# Fitting a minibinder to an XRE-type regulator

How can a small protein cover exposed aromatic and aliphatic side chains while accommodating the charged groups among them? This is the problem posed by a largely helical site on an XRE-type transcriptional regulator from Bifidobacterium magnum.

Target sequence: MLRQNAGMTAEDLAEKMRDRGFRWNTVTVSKIENGERQLKLEESAAMMQCVGMGAEDLPKLFGTGLDFKISRQANIVEWSHNDLNRHIAHFRHLRDELAEIVAEAEGSNNVSEEKLQHAKEVLGRSSNEEIVKQVKDGLGGWFVKW

Starting 88-residue minibinder: SDIQMLEQWMEVAEVFIKAFEEVKKKDPKKSKKLIKKLKKIKKKAEKARDKVKKNPDSYDAGSEAFKVFLELVDLLQIAHDAYEEIIQ

The predicted pose of the binder on its target:
């Protein structure tokens, strides 16, 4: 608890909170420290002023260094996964646009045969089957249950 | 959501800014340097978030937000480690 780190008794904290207009006693402090009572927003602001936010108090808000590292890395992976899905959807859209252009070009004599053939080869290499193969190879060729 | 996640880590940056202001006397150079970096990345994150909110389906806005998120949490790891060193 922040008061103990400041060298304060429960009565010291309760008194300072009473000076700020709150109806606190040592039982109030005990319940808050035990998690039996939640702080109101205005009580939180006043309590931080009474005990001060010290450098040593950050671990209590964010946990240990390992807790911080795990939370950080889990969120990175979660967002990276969502980003991968966004790239896949974008790639599909671009591939569909090329397929439409190729279909239009096959009904026309306004395009070079070499450019049309290249576009068809790009579409062929971009099939769902080829993309899935590349993803499997990139991940190390092994999926755990999902 | 990704934007909620970005906003949560921006709040963590705000807490570290306050924490380094509080311990500035113990290590003024490191604290001042990190406060400056944290304020700068927080503004960058705000701009990226706002771009995604204006254009939620924009591929470019989403990609930028992810890059900024990675910069933010990398700096916050550095800030966390530096803070622990200062208070030892």
């Amino acid at each position: 608890m922040l008061r103990q780190n400041a060298g304060m008794t429960a009565e010291d904290l309760a008194e300072k909170m009473r000076d700020r207009g709150f109806r606190w006693n040592t039982v109030t402090v005990s319940k808050i420290e035990n998690g039996e009572r939640q702080l109101k927003l205005e009580e939180s602001a006043a309590m931080m002023q009474c005990v001060g936010m010290g450098a040593e108090d950050l671990p209590k808000l964010f946990g240990t260094g390992l807790d911080f590292k795990i939370s950080r890395q889990a969120n990175i992976v979660e967002w990276s996964h969502n980003d991968l899905n966004r790239h896949i959807a974008h790639f599909r859209h671009l591939r569909d646009e090329l397929a439409e252009i190729v279909a239009e070009a096959e009904g026309s004599n306004n395009v070079s045969e070499e450019k049309l053939q290249h576009a068809k080869e790009v579409l062929g290499r971009s099939s769902n089957e080829e993309i899935v193969k590349q993803v499997k190879d990139g991940l190390g060729g092994w999926f755990v249950k999902w | 959501s990704d934007i909620q996640m970005l906003e949560q880590w921006m709040e963590v940056a705000e807490v570290f800014i306050k924490a380094f202001e509080e311990v500035k006397k113990k290590d003024p150079k490191k604290s001042k340097k990190l406060i400056k970096k944290l304020k700068k990345i927080k503004k960058k994150a705000e701009k990226a978030r706002d771009k995604v909110k204006k254009n939620p389906d924009s591929y470019d806005a989403g990609s930028e937000a992810f890059k900024v998120f990675l910069e933010l949490v990398d700096l916050l790891q550095i800030a966390h480690d530096a803070y622990e060193e200062i208070i030892q």

All structures and outcomes here are computed predictions, with no binding measurements behind them. Each design is compared with the template, the best binder so far. Substitutions are always in the binder, and are carried forward only when a design becomes the template.

## Helix 3 and the target's long helix

Q: Binder Tyr59 hydrogen-bonds to target His87 and touches His90, while Phe69 lies against target Asn75, Ile76 and Trp79. What do Tyr59Leu and Phe69Arg do?

A: Predicted binding is about unchanged. Leu59 meets both histidines without the hydrogen bond, and Arg69 retains only Trp79. New contacts from binder Trp9 and Val12 may compensate.

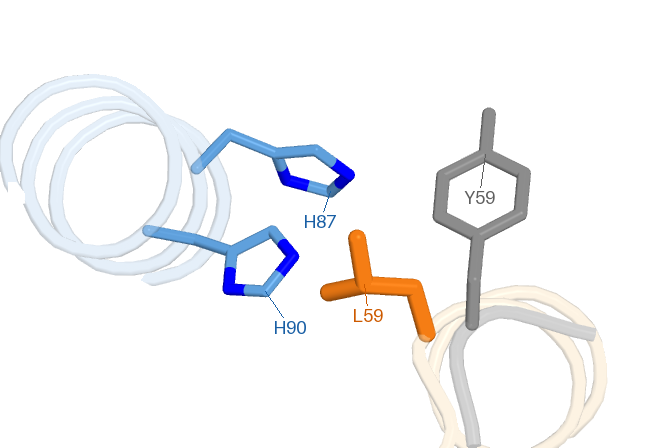
Tyr59Leu near target His87 and His90, with the old side chain gray, the new one orange and target residues blue. Here and below, any dashes link polar atoms that lie close in one sampled model; only those that persist from model to model count as bonds in the text.

Q: Binder Val73 rests against target Arg72 and Ile76, with a backbone hydrogen bond to Arg72. How does Val73Trp fare?

A: It is computed to be unfavorable. The design cannot be placed reliably, so its contacts are unknown; the indole may be too bulky here.

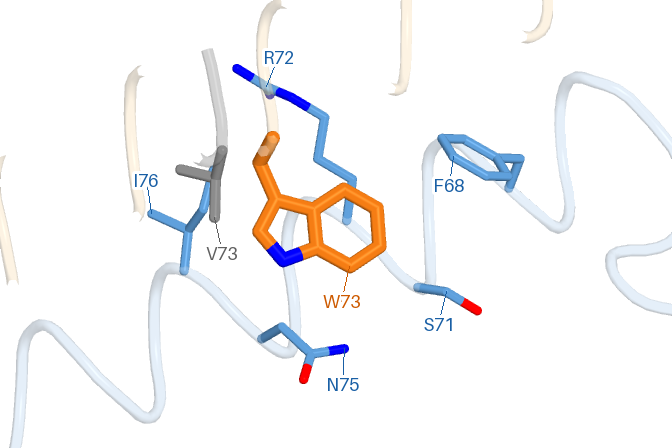
Val73Trp beside target Phe68, Arg72 and Ile76.

## The interface rim

Q: Binder Glu11 has no consistent partner, and Tyr83 touches target Leu58 while hydrogen-bonding to the Ala55 backbone. What follows from Glu11Asp with Tyr83Phe?

A: Predicted binding is improved, and this design becomes the template. Asp11 forms a salt bridge with target Arg20 and hydrogen bonds with Gln49, while Phe83 sits against Ala55 and Leu58. The shorter acid may be better positioned, or the nonpolar patch may prefer a ring without a hydroxyl; neither effect is isolated.

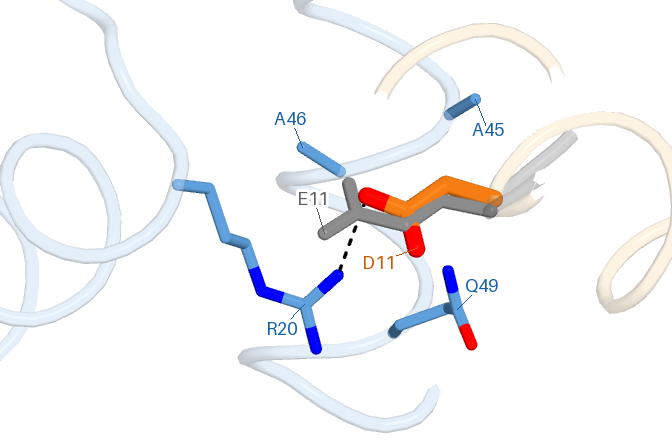
Glu11Asp near target Arg20 and Gln49.

Q: Binder Asp2 hydrogen-bonds to target Trp79 and Asn82 and pairs with Arg86. Binder His80 touches target Thr64 and Phe68 and hydrogen-bonds to the Gly63 backbone. What about Asp2Asn with His80Tyr?

A: The pair is computed to be roughly neutral. Asn2 hydrogen-bonds to target Asn82 and Asp83 but lacks the salt bridge. Tyr80 reaches Leu58 and bonds to the backbone from Gly63 to Gly65, so added contacts need not bring a net benefit.

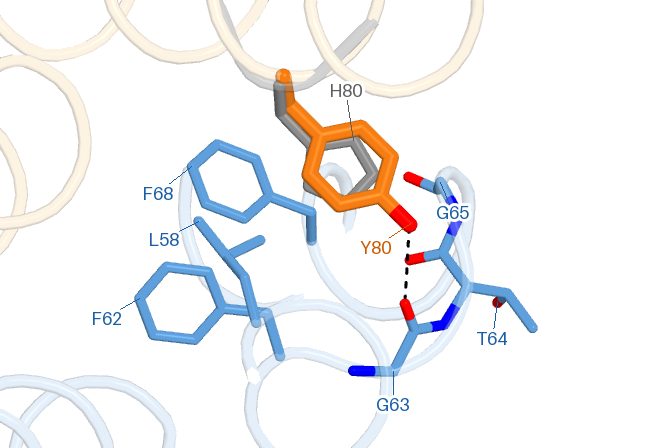
His80Tyr beside target Gly63, Thr64, Gly65 and Phe68.

## Around target Trp79 and Phe68

Q: Binder Gln4 grazes target Gly21, and Phe69 contacts target Asn75, Ile76 and Trp79. How do Gln4Leu and Phe69Tyr compare with the template?

A: They give a predicted loss. Leu4 remains peripheral, and Tyr69 adds a hydrogen bond to the Asn75 backbone. However, binder Met5 loses Asn75 and binder Trp9 loses target Phe68, suggesting that accommodating the hydroxyl could disturb helix 1.

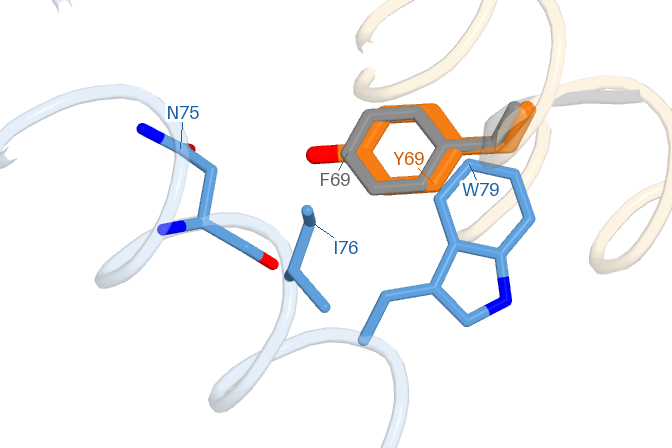
Phe69Tyr against target Asn75, Ile76 and Trp79.

Q: Binder Leu6 leans on target Trp79, and Phe16 sits among target Leu58, Phe62 and Phe68. What comes of Leu6Met with Phe16His?

A: Predicted binding stays about level. Both new residues keep the same partners, probably because methionine remains nonpolar and histidine still offers a flat ring.

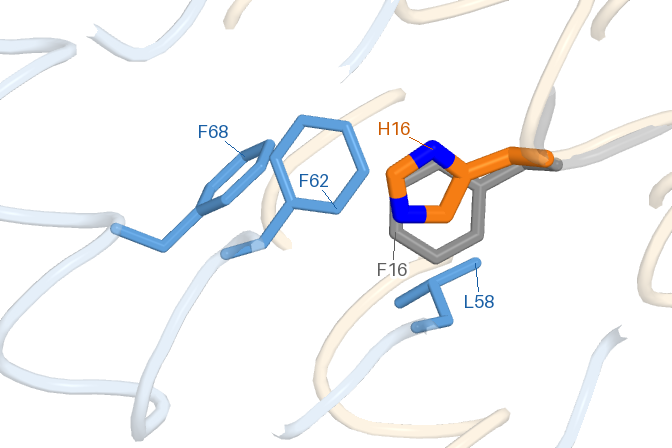
Phe16His among target Leu58, Phe62 and Phe68.

Q: Binder Leu6 and Phe69 share target Trp79, with Phe69 also covering Asn75 and Ile76. What if Leu6Met accompanies Phe69Thr?

A: Predicted binding is reduced. Met6 and Thr69 each contact only Trp79. Threonine is the likelier cause, since Leu6Met is tolerated in another pairing. Yet Arg69 gives up the same partners in a neutral design, so lost coverage alone does not explain the result.

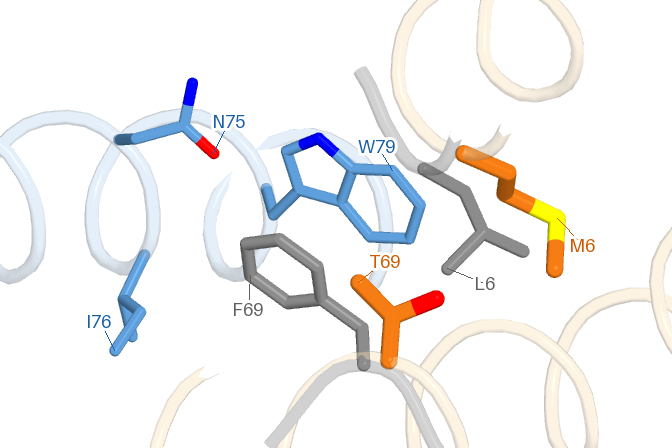
Phe69Thr and Leu6Met near target Asn75, Ile76 and Trp79.

Q: Binder Met5 meets target Asn75, Glu78 and Trp79, while Gln8 meets target Phe22 and Glu42. What is the effect of Met5Ile with Gln8Gly?

A: There is little predicted change. Ile5 preserves methionine's partners, whereas Gly8 only skims target Glu42 and Ala45. The glutamine side chain may therefore contribute little.

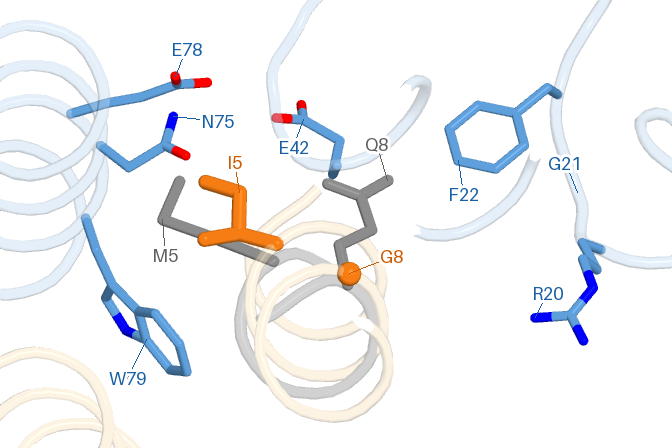
Met5Ile and Gln8Gly with target Phe22, Glu42, Asn75, Glu78 and Trp79.

Q: Binder Asp2 still bonds to target Trp79, Asn82 and Arg86. What does Asp2Asn do alone?

A: It brings a predicted gain and joins the template. Asn2 gives up the salt bridge but stays against Trp79 and hydrogen-bonds to Asn82 and Asp83. An amide can donate a hydrogen bond to target Asp83, which a carboxylate would repel, and this plausibly explains the gain. By comparison, His80Tyr appears to offset the benefit in the earlier pair.

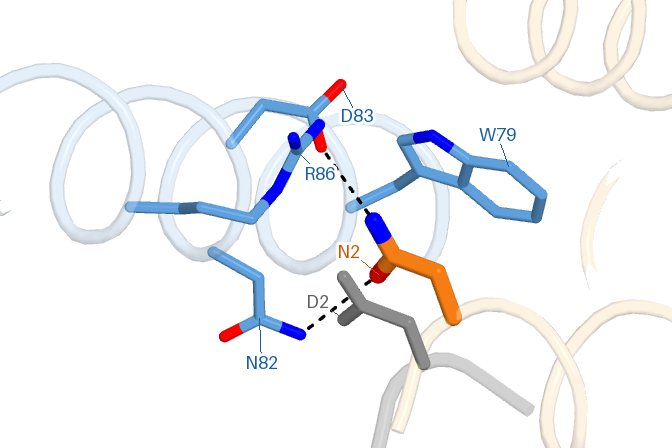
Asp2Asn beside target Trp79, Asn82, Asp83 and Arg86.

## The flank of helix 1

Q: Binder Ala19 touches target Ala55. How does Ala19Met fare?

A: The substitution is computed to be unfavorable. Met19 adds target Gly54, but binder Asp11 and Gln77 lose hydrogen bonds to target Gln49 and Gly65, respectively. The longer side chain may nudge the binder out of position.

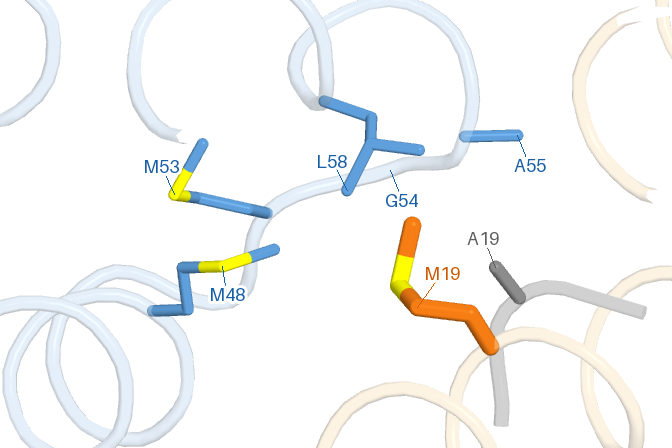
Ala19Met near target Gly54, Ala55 and Leu58.

Q: Binder Gln8 touches target Phe22 and hydrogen-bonds to the Arg20 backbone, and Ala65 adjoins target Trp79. What happens with Gln8Tyr and Ala65Leu?

A: Predicted binding is essentially the same. Tyr8 shifts to target Leu41 and Leu65 keeps Trp79. Binder Asp11 loses polar links to Arg20 and Gln49 while binder Tyr59 gains target Arg86, possibly an even trade.

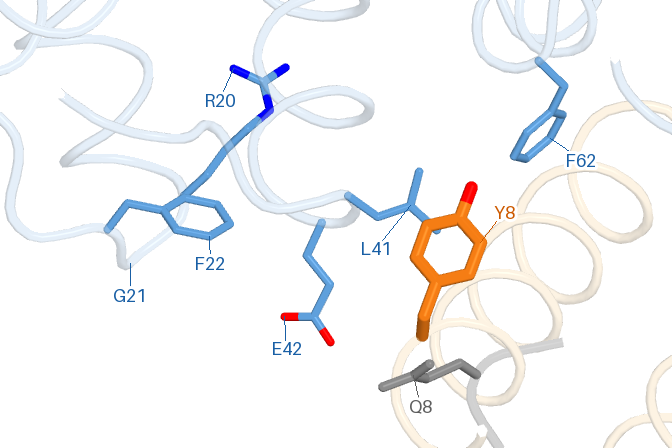
Gln8Tyr with target Arg20, Phe22 and Leu41.

## Around target Arg72

Q: Binder Gln77 lies along target Phe68, Lys69 and Arg72, hydrogen-bonding to Arg72 and the backbones of Gly65 and Lys69. What does Gln77Asp do?

A: The result is a large predicted loss. Asp77 makes only glancing contact with Phe68 and Arg72, and binder Val12 loses target Leu41 and Phe62. Aspartate is shorter and cannot donate hydrogen bonds to backbone carbonyls, which probably undoes the network.

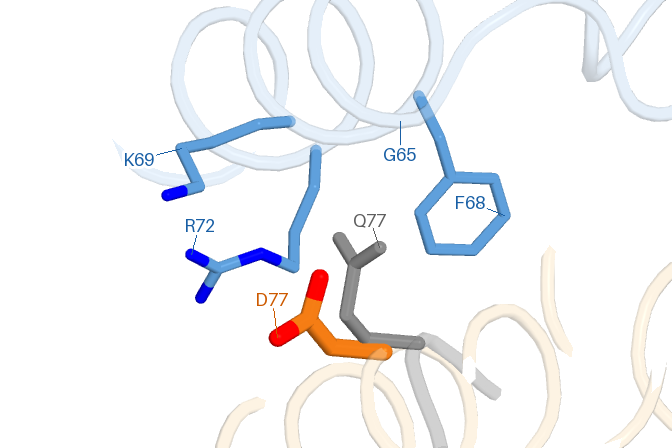
Gln77Asp beside target Gly65, Phe68, Lys69 and Arg72.

Q: Binder Trp9 spans target Leu41, Phe68, Ser71 and Arg72 and hydrogen-bonds to Asn75, while Val73 contacts target Arg72 and Ile76. What about Trp9Tyr with Val73Ala?

A: The pair is computed to be favorable, and both substitutions enter the template. Tyr9 keeps Leu41 and the Asn75 hydrogen bond, while Ala73 hardly reaches the target. Smaller residues may ease crowding around Arg72, although the contacts alone do not explain the gain or assign it to either substitution.

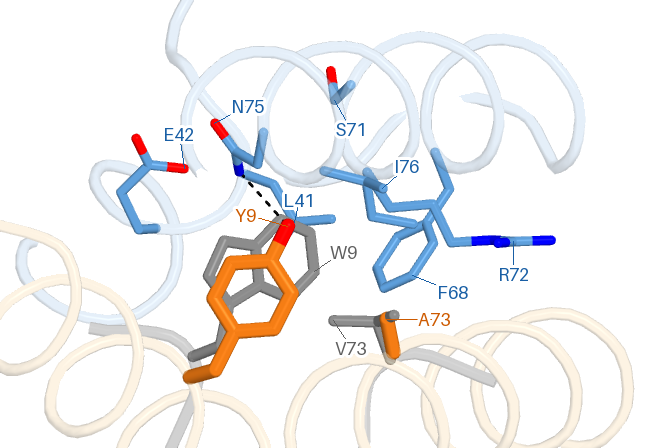
Trp9Tyr and Val73Ala near target Leu41, Arg72, Asn75 and Ile76.

Q: In this template, binder Gln77 keeps its contacts with target Gly65, Phe68, Lys69 and Arg72. How does Gln77Asp fare here?

A: Predicted binding is again reduced, though less severely. Asp77 now forms a salt bridge with Arg72, which apparently cannot replace glutamine's reach and its bonds to the backbone.

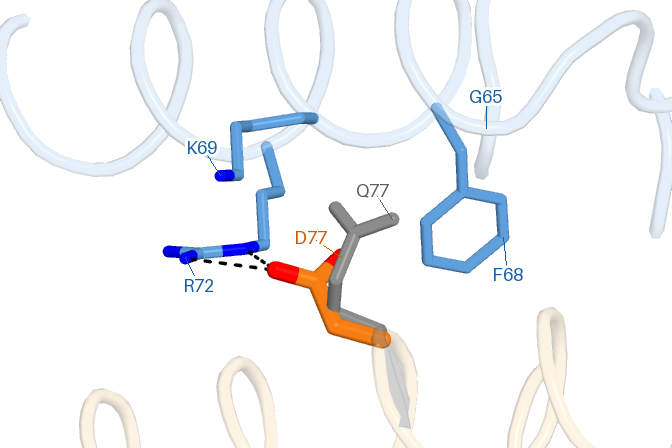
Gln77Asp with target Gly65, Lys69 and Arg72.

## Along the binder's helical faces

Q: Binder Gln4 brushes target Arg20 and Gly21, and Lys53 on binder helix 2 has no lasting target contact. What do Gln4Lys and Lys53Arg change?

A: The design is computed to be about neutral. Lys4 stays marginal and Arg53 finds no steady partner, as might be expected outside the main interface.

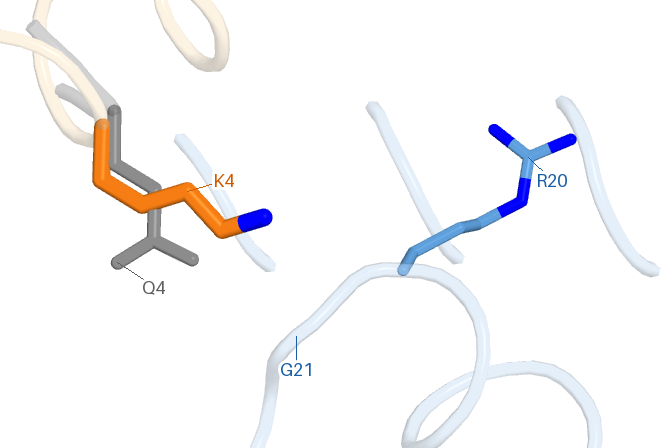
Gln4Lys near target Arg20 and Gly21.

Q: Binder Val15 nestles among target Ala45, Met48, Gln49 and Phe62, while Phe66 covers target Ile76 and Trp79. What results from Val15Phe with Phe66Asn?

A: A predicted loss follows. Phe15 exchanges Ala45 and Gln49 for target Leu58. Asn66 hydrogen-bonds to Trp79 and touches Asp83 but leaves Ile76. Crowding at position 15, lost nonpolar surface at 66, or both could be responsible.

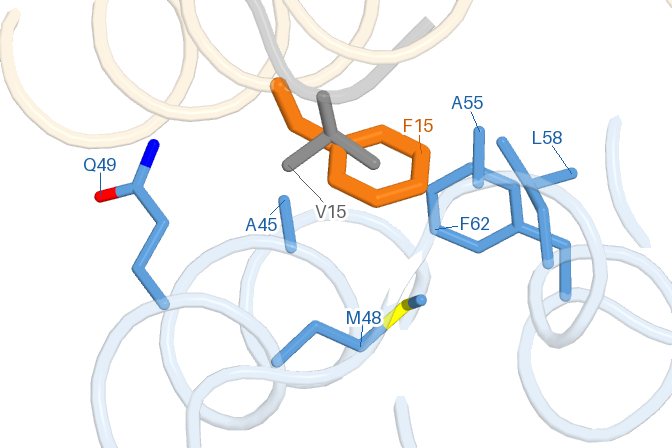
Val15Phe among target Ala45, Met48, Gln49, Leu58 and Phe62.

Q: Binder Gln8 contacts target Phe22 and Glu42, and Phe66 contacts target Ile76 and Trp79. How do Gln8Asp and Phe66Gly perform?

A: Together they are computed to be unfavorable. Asp8 puts a negative charge beside Glu42, and Gly66 scarcely reaches Trp79. Repulsion and the missing ring are both plausible causes.

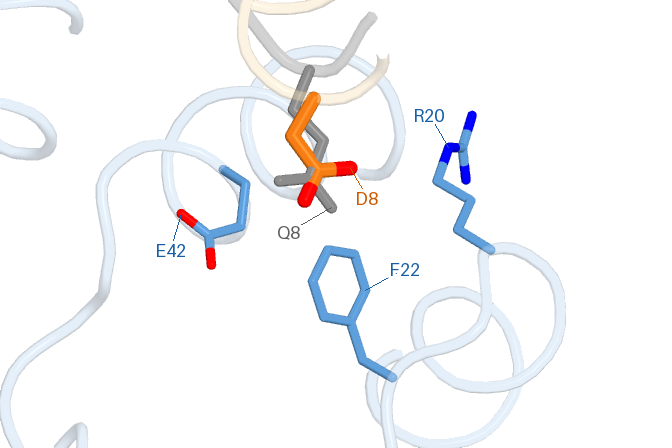
Gln8Asp near target Arg20, Phe22 and Glu42.

Q: Binder Tyr9 touches target Leu41 and hydrogen-bonds to Asn75, while Ile87 rests on target Pro59. What is the effect of Tyr9Trp with Ile87Leu?

A: Predicted binding is reduced. Trp9 regains target Phe68, Ser71 and Arg72, and Leu87 keeps Pro59. This fits a preference for the smaller ring at position 9, though leucine may share the cost.

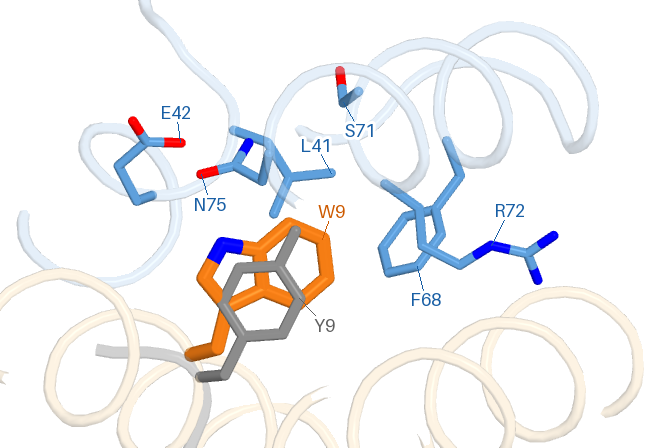
Tyr9Trp beside target Leu41, Phe68, Ser71, Arg72 and Asn75.

## The whole interface

The best design overall carries Asp2Asn, Trp9Tyr, Glu11Asp, Val73Ala and Tyr83Phe. It shows a large predicted gain over the start, with moderate confidence in the modelled interface.

Its sequence: SNIQMLEQYMDVAEVFIKAFEEVKKKDPKKSKKLIKKLKKIKKKAEKARDKVKKNPDSYDAGSEAFKVFLELADLLQIAHDAFEEIIQ

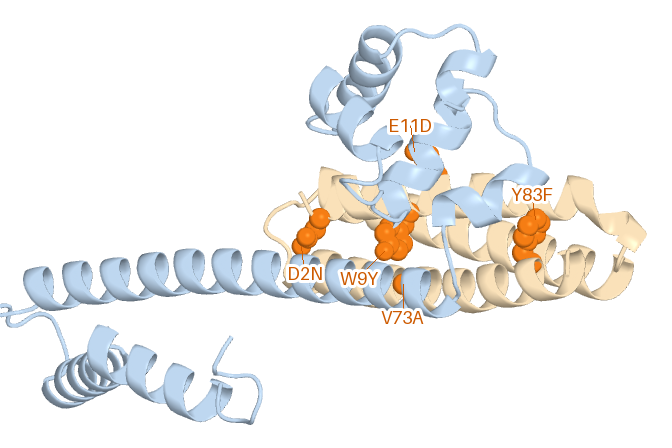
The final complex, with the target pale blue, the binder pale orange and side chains that differ from the start as orange spheres.

The predictions favor a nonpolar face built from binder helices 1 and 3. Binder Met5, Leu6, Phe66 and Phe69 surround target Trp79, while binder Val12, Val15, Phe16 and Phe83 cover the patch around target Leu58 and Phe62. Positions 5, 6 and 16 appear to tolerate replacements of similar size.

The favored polar groups are largely neutral hydrogen-bonding ones: Asn2 facing target Asn82 and Asp83, Tyr9 facing target Asn75, and especially Gln77 facing the target backbone and Arg72. Binder Asp74 retains a salt bridge to Arg72, though its contribution is untested, and the Asp11 bridge to target Arg20 is absent from the best design.

The predictions also favor small side chains at binder positions 19 and 73, and argue directly against Met19, Trp73 and Asp77. With less certainty, because the evidence comes from paired substitutions, they discourage an acid at 8, tryptophan at 9, phenylalanine at 15, removal of the ring at 66, and tyrosine or threonine at 69.